# Side-chain substitutions in a minibinder against ribosomal protein uS7m

A proline on a strand, with hydrophobic neighbors and charged helices nearby, marks the site considered here. It belongs to small ribosomal subunit protein uS7m from Tylenchina, and a 76-residue minibinder is modelled with its second and third helices lying against it.

Target sequence: MMPPLMASLRSSISGIRMMSQTSVALAHHSRLKPEKITCMKSDESPVFYRDHVVDKLVRVILKDGKKEIARNAVYDALEIIKRRQYKQWAKAKEDEKSTIELNPFVVANTAIRNCRPLMKLQGVTRGAVTYQVPFPIEESEAEFRAMKMMREVCRQKAKHGETHLKDILATELLAASKNEGLTIQAKQELHKTCEANRAFAHYRG

Starting binder: DDYDDEEDEEEAALFDELYNAADPSTPAGRMRRFLVRLKYLLNKAKRFVERYNLSPDDKRILGILAELYDLLVAAN

A model of the two together, with the target as the first chain:
Amino acid sequence: MMPPLMASLRSSISGIRMMSQTSVALAHHSRLKPEKITCMKSDESPVFYRDHVVDKLVRVILKDGKKEIARNAVYDALEIIKRRQYKQWAKAKEDEKSTIELNPFVVANTAIRNCRPLMKLQGVTRGAVTYQVPFPIEESEAEFRAMKMMREVCRQKAKHGETHLKDILATELLAASKNEGLTIQAKQELHKTCEANRAFAHYRG
Amino acid sequence: DDYDDEEDEEEAALFDELYNAADPSTPAGRMRRFLVRLKYLLNKAKRFVERYNLSPDDKRILGILAELYDLLVAAN
């Protein structure tokens, strides 16, 4: 019987991420403001607002150590999402307005959550043959793989198109938040392959 | 980025005990460690799908994970 000492260790940090930007600003203003808690180098950054998913997405999209370019692409995409959602909200009927998410951070969080795979394939070599064996996936790895899939989809689209990465990313995040789009399709194809390969699961043992 | 709670902490400790009790120098012990890990990850996946009310496809894949666990337990 486990002792109850661990009963109260619920993290309140996730509640901070669900706060509106206005609420975050008020919380920062109501505290003594001598401290910066962000590791970001930019002095113009809002040091009091951190979103784990967006921060990680910037790091995943990072190319050639150019973090500022990756950051700009992600935040420009969030601004595009914000503008698109307000436009849709403004023309929507009153009873439909509550179904339209206006906060681009919530859109991005929902998008990445929807793209998280539950299974992965891992190569296992037996003799001269390597089998792609399905295996459940750790939470942090699932989040990383969701972002990696979205990065690859967006990069392929940018490579073949005339649209900027920020526009492609905004479109993909919005689609994924509704459980649609190329990244969701990639997750579904991964899951189909895992299902087809389930007979290989015993090779992990 | 899931919440930790009392039940999650107790479960992690239980699975750590089960994992470490299995002898990694034997094939049977290594399979037991694998099954302990698999059950833990299956439980975490179940809570994730339930907490966020994810898609029917995600629920279907969760069912496949549970079937894989049951088949491997039966085989060992």

That proline is P136, and every residue numbered above 100 likewise belongs to the target; substitutions are always in the binder. All structures and effects described here are computed, and none has been confirmed by experiment. Each mutant is compared with its parent, the best design up to that point.

## 1. L62I

L62I is predicted to be neutral, so the starting design remains the parent. On helix 3, the leucine only grazes target L118, whereas isoleucine rests against it, and a shift of the binder brings its L68 onto A201. The added contact brings no clear benefit.

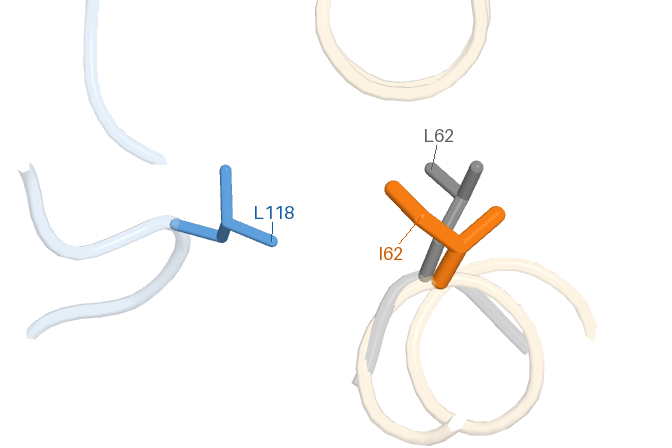
L62I beside target L118, with the old side chain in gray, the new one in orange and the target in blue. In every panel, a dashed line is a polar contact in that particular model; the text goes by what most predictions agree on, which may be fewer bonds.

## 2. V49F

With V49F, computed binding goes down sharply. Both side chains reach from helix 2 to target L118, but the binder moves, its K44 losing a salt bridge to E139 and its L65 leaving P136. The ring probably needs more room than this spot offers.

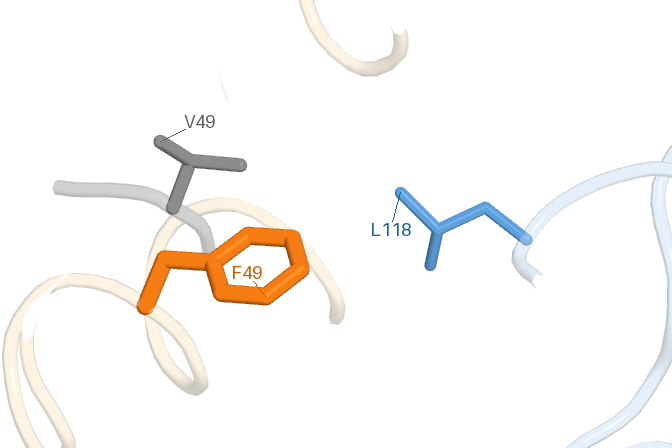
V49F next to target L118.

## 3. D8E, R37E and D58A

Together, D8E, R37E and D58A are strongly disfavored by the calculation. In the parent, D8 has no lasting contact with the target, while R37 pairs with E138 and D58 with K187. The mutant cannot be placed reliably. Reversing one paired charge and deleting the other is a plausible cause, though their shares cannot be separated.

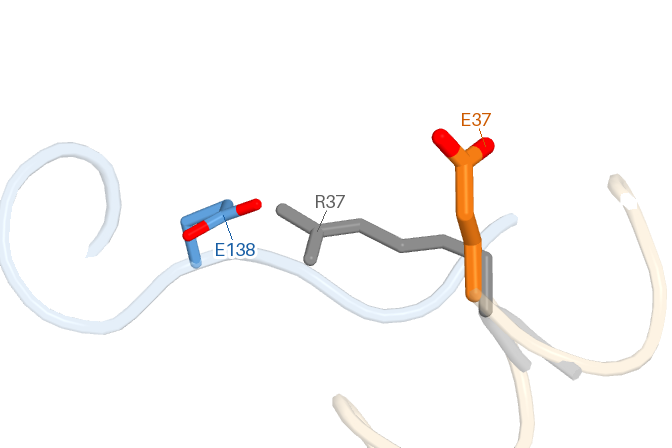
R37E and target E138, with the mutant superposed on the parent's pose.

## 4. Y3L, K44Y and D57T

The combination of Y3L, K44Y and D57T is predicted to destabilize the complex severely. Beforehand, binder Y3 sits in a loop without a steady partner, D57 skims Q188 and H191, and K44 lies along E139 in a salt bridge. Tyrosine cannot replace that charge, but with no dependable model of the mutant, this is only a candidate explanation.

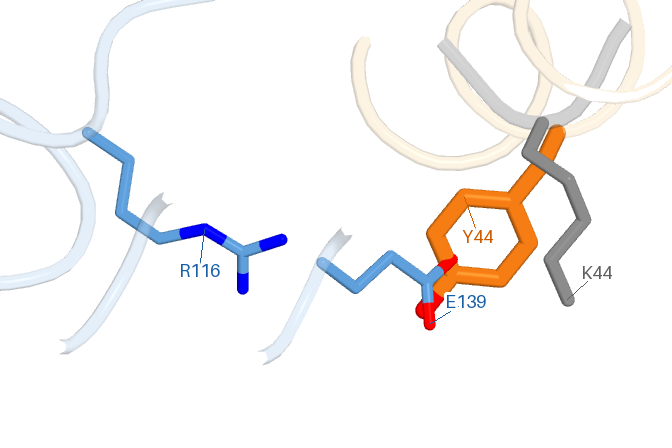
K44Y overlaid on the parent's pose, near target R116 and E139.

## 5. D58V

On its own, D58V is predicted to be highly deleterious. Valine removes the helix 3 carboxylate that pairs with target K187, and no trustworthy binding arrangement emerges. Because nothing else changes, the loss traces to this position and suggests that the salt bridge helps locate the helix.

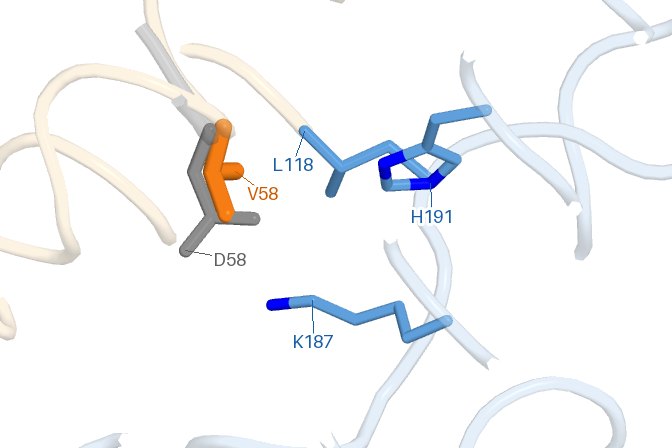
D58V placed on the parent's pose, among target L118, K187 and H191.

## 6. L38V

Computed binding goes up with L38V, and this mutant becomes the parent. The leucine on helix 2 presses against target P136, while the shorter valine only brushes it as the binder resettles. The contacts alone do not explain the gain.

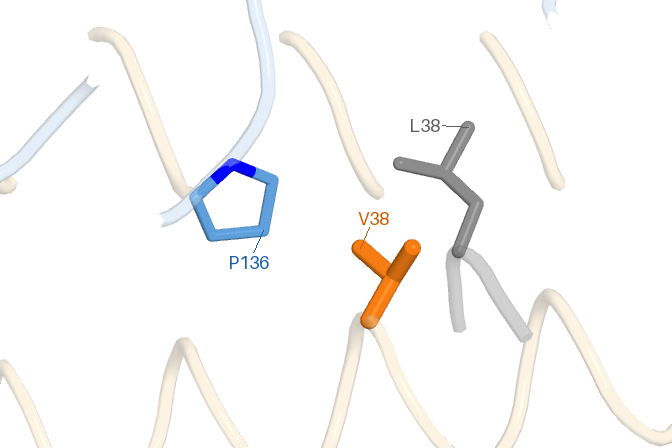
L38V beside target P136.

## 7. V38F, F48Y and I61M

V38F, F48Y and I61M are jointly predicted to stabilize the complex, and all are carried forward. F38 covers target F135 and P136, a surface that valine hardly reaches. Y48 stays against R113 and R116, giving up L118 but hydrogen bonding to R116 and the backbone of R113. M61 also leaves L118, while keeping M119 and H191.

As the binder shifts, its F34 trades R204 for V124, and its R37 abandons the E138 salt bridge to lie on F135, so that ion pair appears dispensable. Better coverage of the strand by an aromatic ring is an attractive explanation, but no substitution is isolated here.

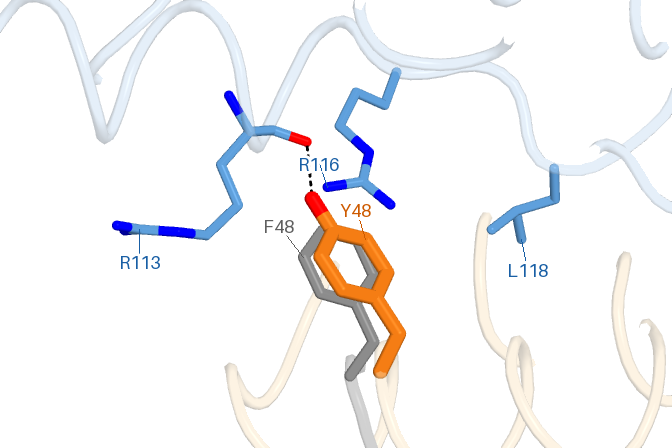
F48Y with target R113, R116 and L118.

## 8. L41G, K44E, L65I and L71R

A large drop in computed binding follows L41G, K44E, L65I and L71R. Glycine strips away the side chain that spans target F135, P136 and E138. E44 hydrogen bonds to the backbone of E139 but brings like charges together. I65 keeps M119 and P136 while exchanging P134 and F135 for L118, and R71 loses the leucine's contact with H202. The binder adopts a different pose, perhaps because so much nonpolar contact with the strand is gone.

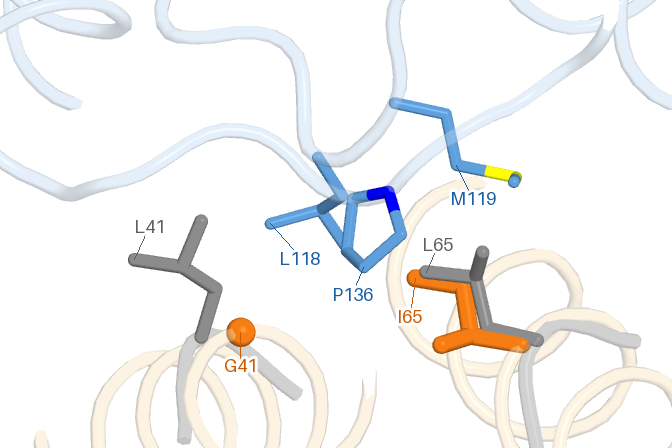
L65I and L41G near target L118, M119 and P136, with the parent superposed on the new pose.

## 9. D1M, Y48E, M61Q and L71Y

The calculation disfavors the mutant carrying D1M, Y48E, M61Q and L71Y. E48 forms a salt bridge with target R116, but sacrifices the ring's contact with R113 and sits near the acidic E139. That trade seems the likeliest cost, since Q61 keeps the methionine's partners, Y71 adds a hydrogen bond to the H202 backbone, and binder residue 1 stays out of the interface.

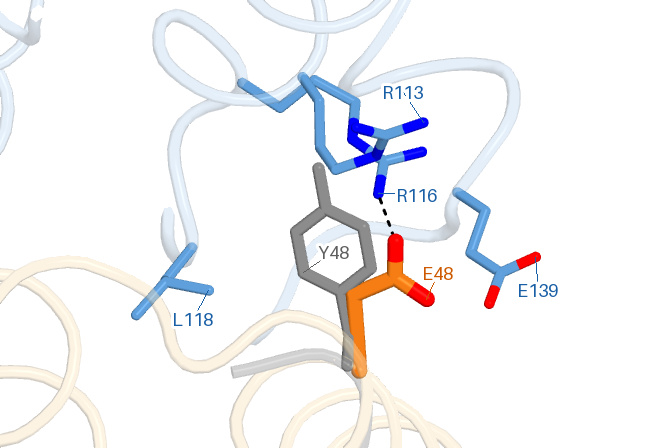
Y48E among target R113, R116, L118 and E139.

## 10. L71A

L71A leaves computed binding essentially unchanged and is not retained. Alanine gives up most of the leucine's contact with target H202, while binder F34 picks up Q122. Either the H202 contact is worth little or the adjustment compensates for it.

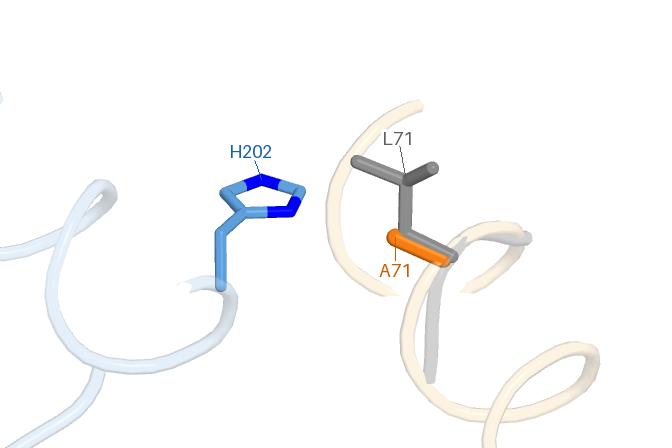
L71A and target H202, with the parent overlaid on the new pose.

## 11. D1I, Y52W and E67K

Combining D1I, Y52W and E67K is predicted to be neutral, and the parent stands. Tryptophan leans on target R113 as tyrosine does, and binder residue 1 still has no partner. K67 loses the glutamate's salt bridge to R198, while binder L72 gains F200. Evidently some ion pairs can be given up without a net predicted cost.

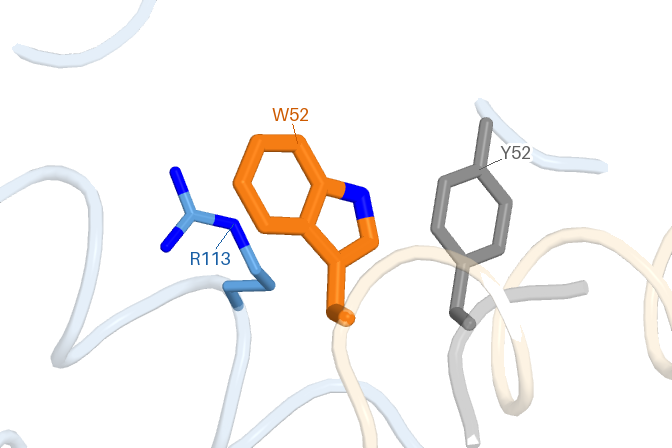
Y52W against target R113.

## 12. E10A, Y48F, L62V and L68T

The set E10A, Y48F, L62V and L68T is predicted to be beneficial and gives the new parent. Restoring F48 removes the tyrosine's hydrogen bonds but recovers target L118 alongside R113 and R116, which suggests that the ring matters more than the hydroxyl. V62 draws back from L118, T68 keeps P134 but releases A201, and binder position 10 remains uninvolved.

Helix 2 meanwhile engages the strands more widely, with M31 reaching V124, F34 reaching Q122 and F38 reaching P134. Smaller side chains on helix 3 may permit this seating, although the credit belongs to the group.

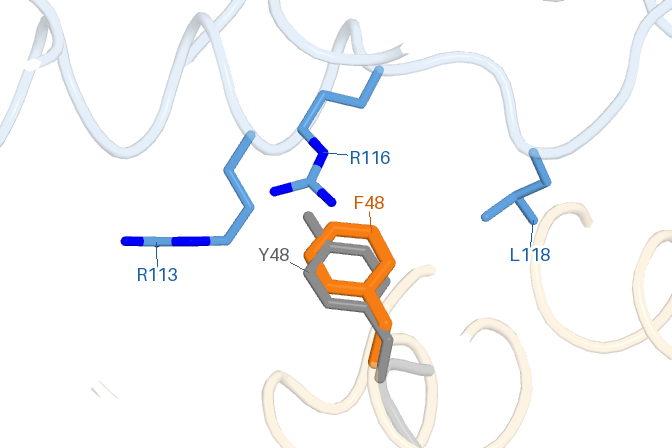
Y48F with target R113, R116 and L118.

## 13. F38V, L42V and D58A

F38V, L42V and D58A together are predicted to destabilize the complex greatly. V38 holds target F135 but loses P134 and P136, although V42 moves onto the latter. A58 cannot pair with K187 and scarcely reaches L118. Binder M31 and F34 also come away from V124. Since valine at 38 is acceptable in mutant 6 and replacing D58 alone is costly in mutant 5, the missing aspartate is a strong suspect, possibly compounded by the lost ring.

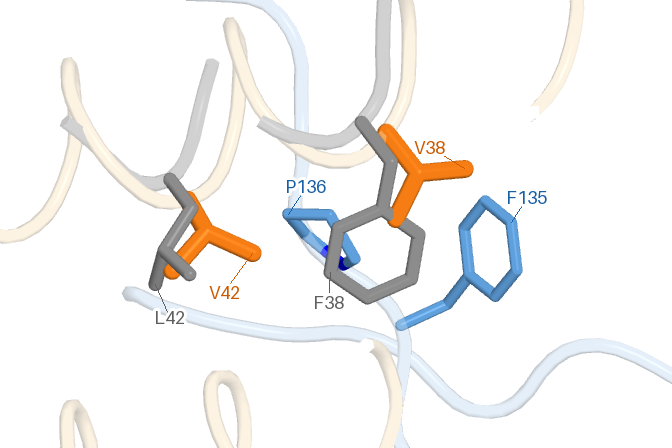
F38V and L42V by target F135 and P136, with the parent aligned to the new pose.

## 14. M31A, L41R, Y52E and T68I

Computed binding goes down with M31A, L41R, Y52E and T68I. Several local changes look appealing: R41 keeps the leucine's partners and hydrogen bonds to the P136 backbone, E52 forms a salt bridge with R113, and I68 extends to R198 and A201. However, A31 loses V124, and the binder's F34, F38 and I64 lose Q122, P134 and M119, respectively. The new polar bonds, which carry a cost in shed water, may not repay the lost packing.

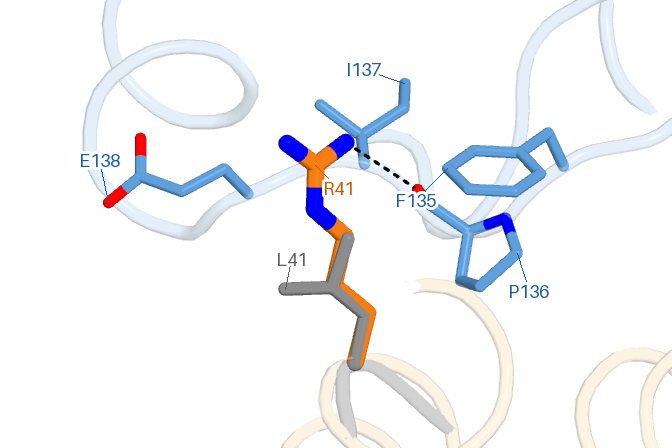
L41R with target F135, P136, I137 and E138, the parent superposed on the new pose.

## 15. F34V, R37L, E67D and A75E

The calculation is indifferent to F34V, R37L, E67D and A75E, so they are not kept. V34 still meets target V124 and F135 but not Q122, and L37 takes over the arginine's contact with F135. D67 pairs with R198, and E75 with R126. These salt bridges may offset thinner packing along helix 2, where F38 slips off P134 and L41 off F135.

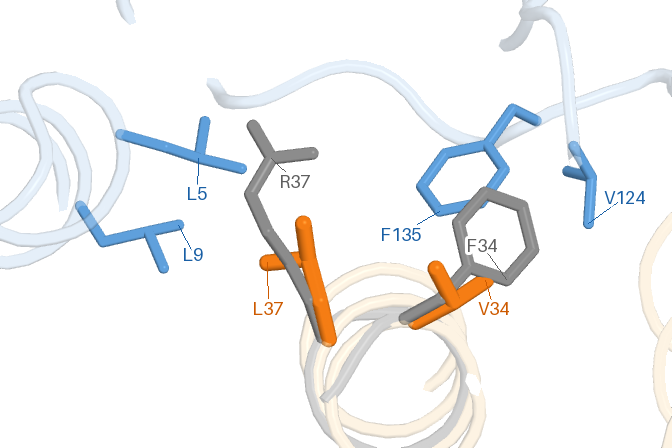
F34V and R37L with target L5, L9, V124 and F135, the parent overlaid on the new pose.

## 16. L41F, F48I and D58E

L41F, F48I and D58E are predicted to be deleterious as a group. F41 retains target P136 and E138 but loses F135. I48 leaves R113, R116 and L118, and the binder's neighboring V49 and Y52 lose their partners too. E58 preserves the charge yet makes no salt bridge with K187, hinting that side-chain length matters there. Any of these losses could contribute.

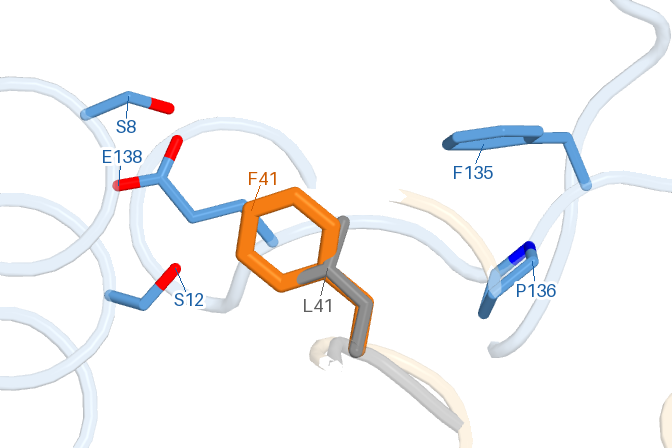
L41F with target S8, S12, F135, P136 and E138, the parent aligned to the new pose.

## The best design and what the target wants

Mutant 12 is the best of the series, with computed binding far above that of the start. It differs from the starting binder by E10A, L38F, I61M, L62V and L68T.

Final binder: DDYDDEEDEAEAALFDELYNAADPSTPAGRMRRFLVRFKYLLNKAKRFVERYNLSPDDKRMVGILAETYDLLVAAN

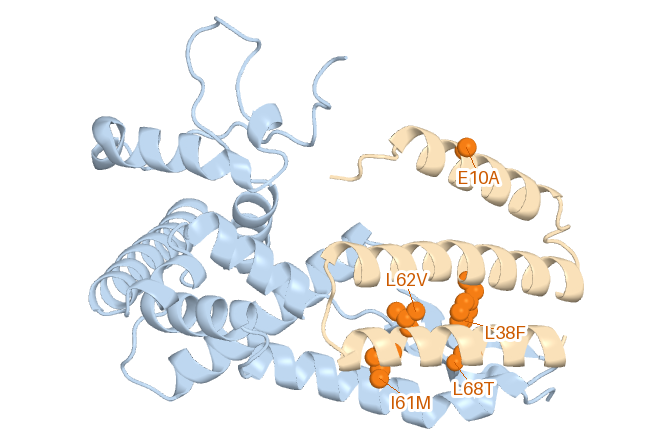
The whole final complex, with the target in pale blue, the binder in pale orange and side chains that differ from the start as orange spheres.

The predictions favor broad nonpolar coverage of target P134, F135 and P136, supplied by binder F34, F38, L41 and L65, with M31 extending to V124. On helix 3, M61 and I64 cover target M119, while modest side chains suffice at 62 and 68. Around target R113, R116 and L118, the preferred designs carry aromatic rings at 48 and 52 and a compact valine at 49. Among charged positions, the best supported is an aspartate at 58 facing K187; binder R60 also pairs with E195, but is never varied.

The calculations argue most directly against a bulky ring at 49 and against losing D58. Evidence from combined substitutions also discourages glycine at 41, nonaromatic residues at 48, and acids placed near target E138 and E139. Extra salt bridges bring no predicted gain in the mutants that also give up packing on the strands.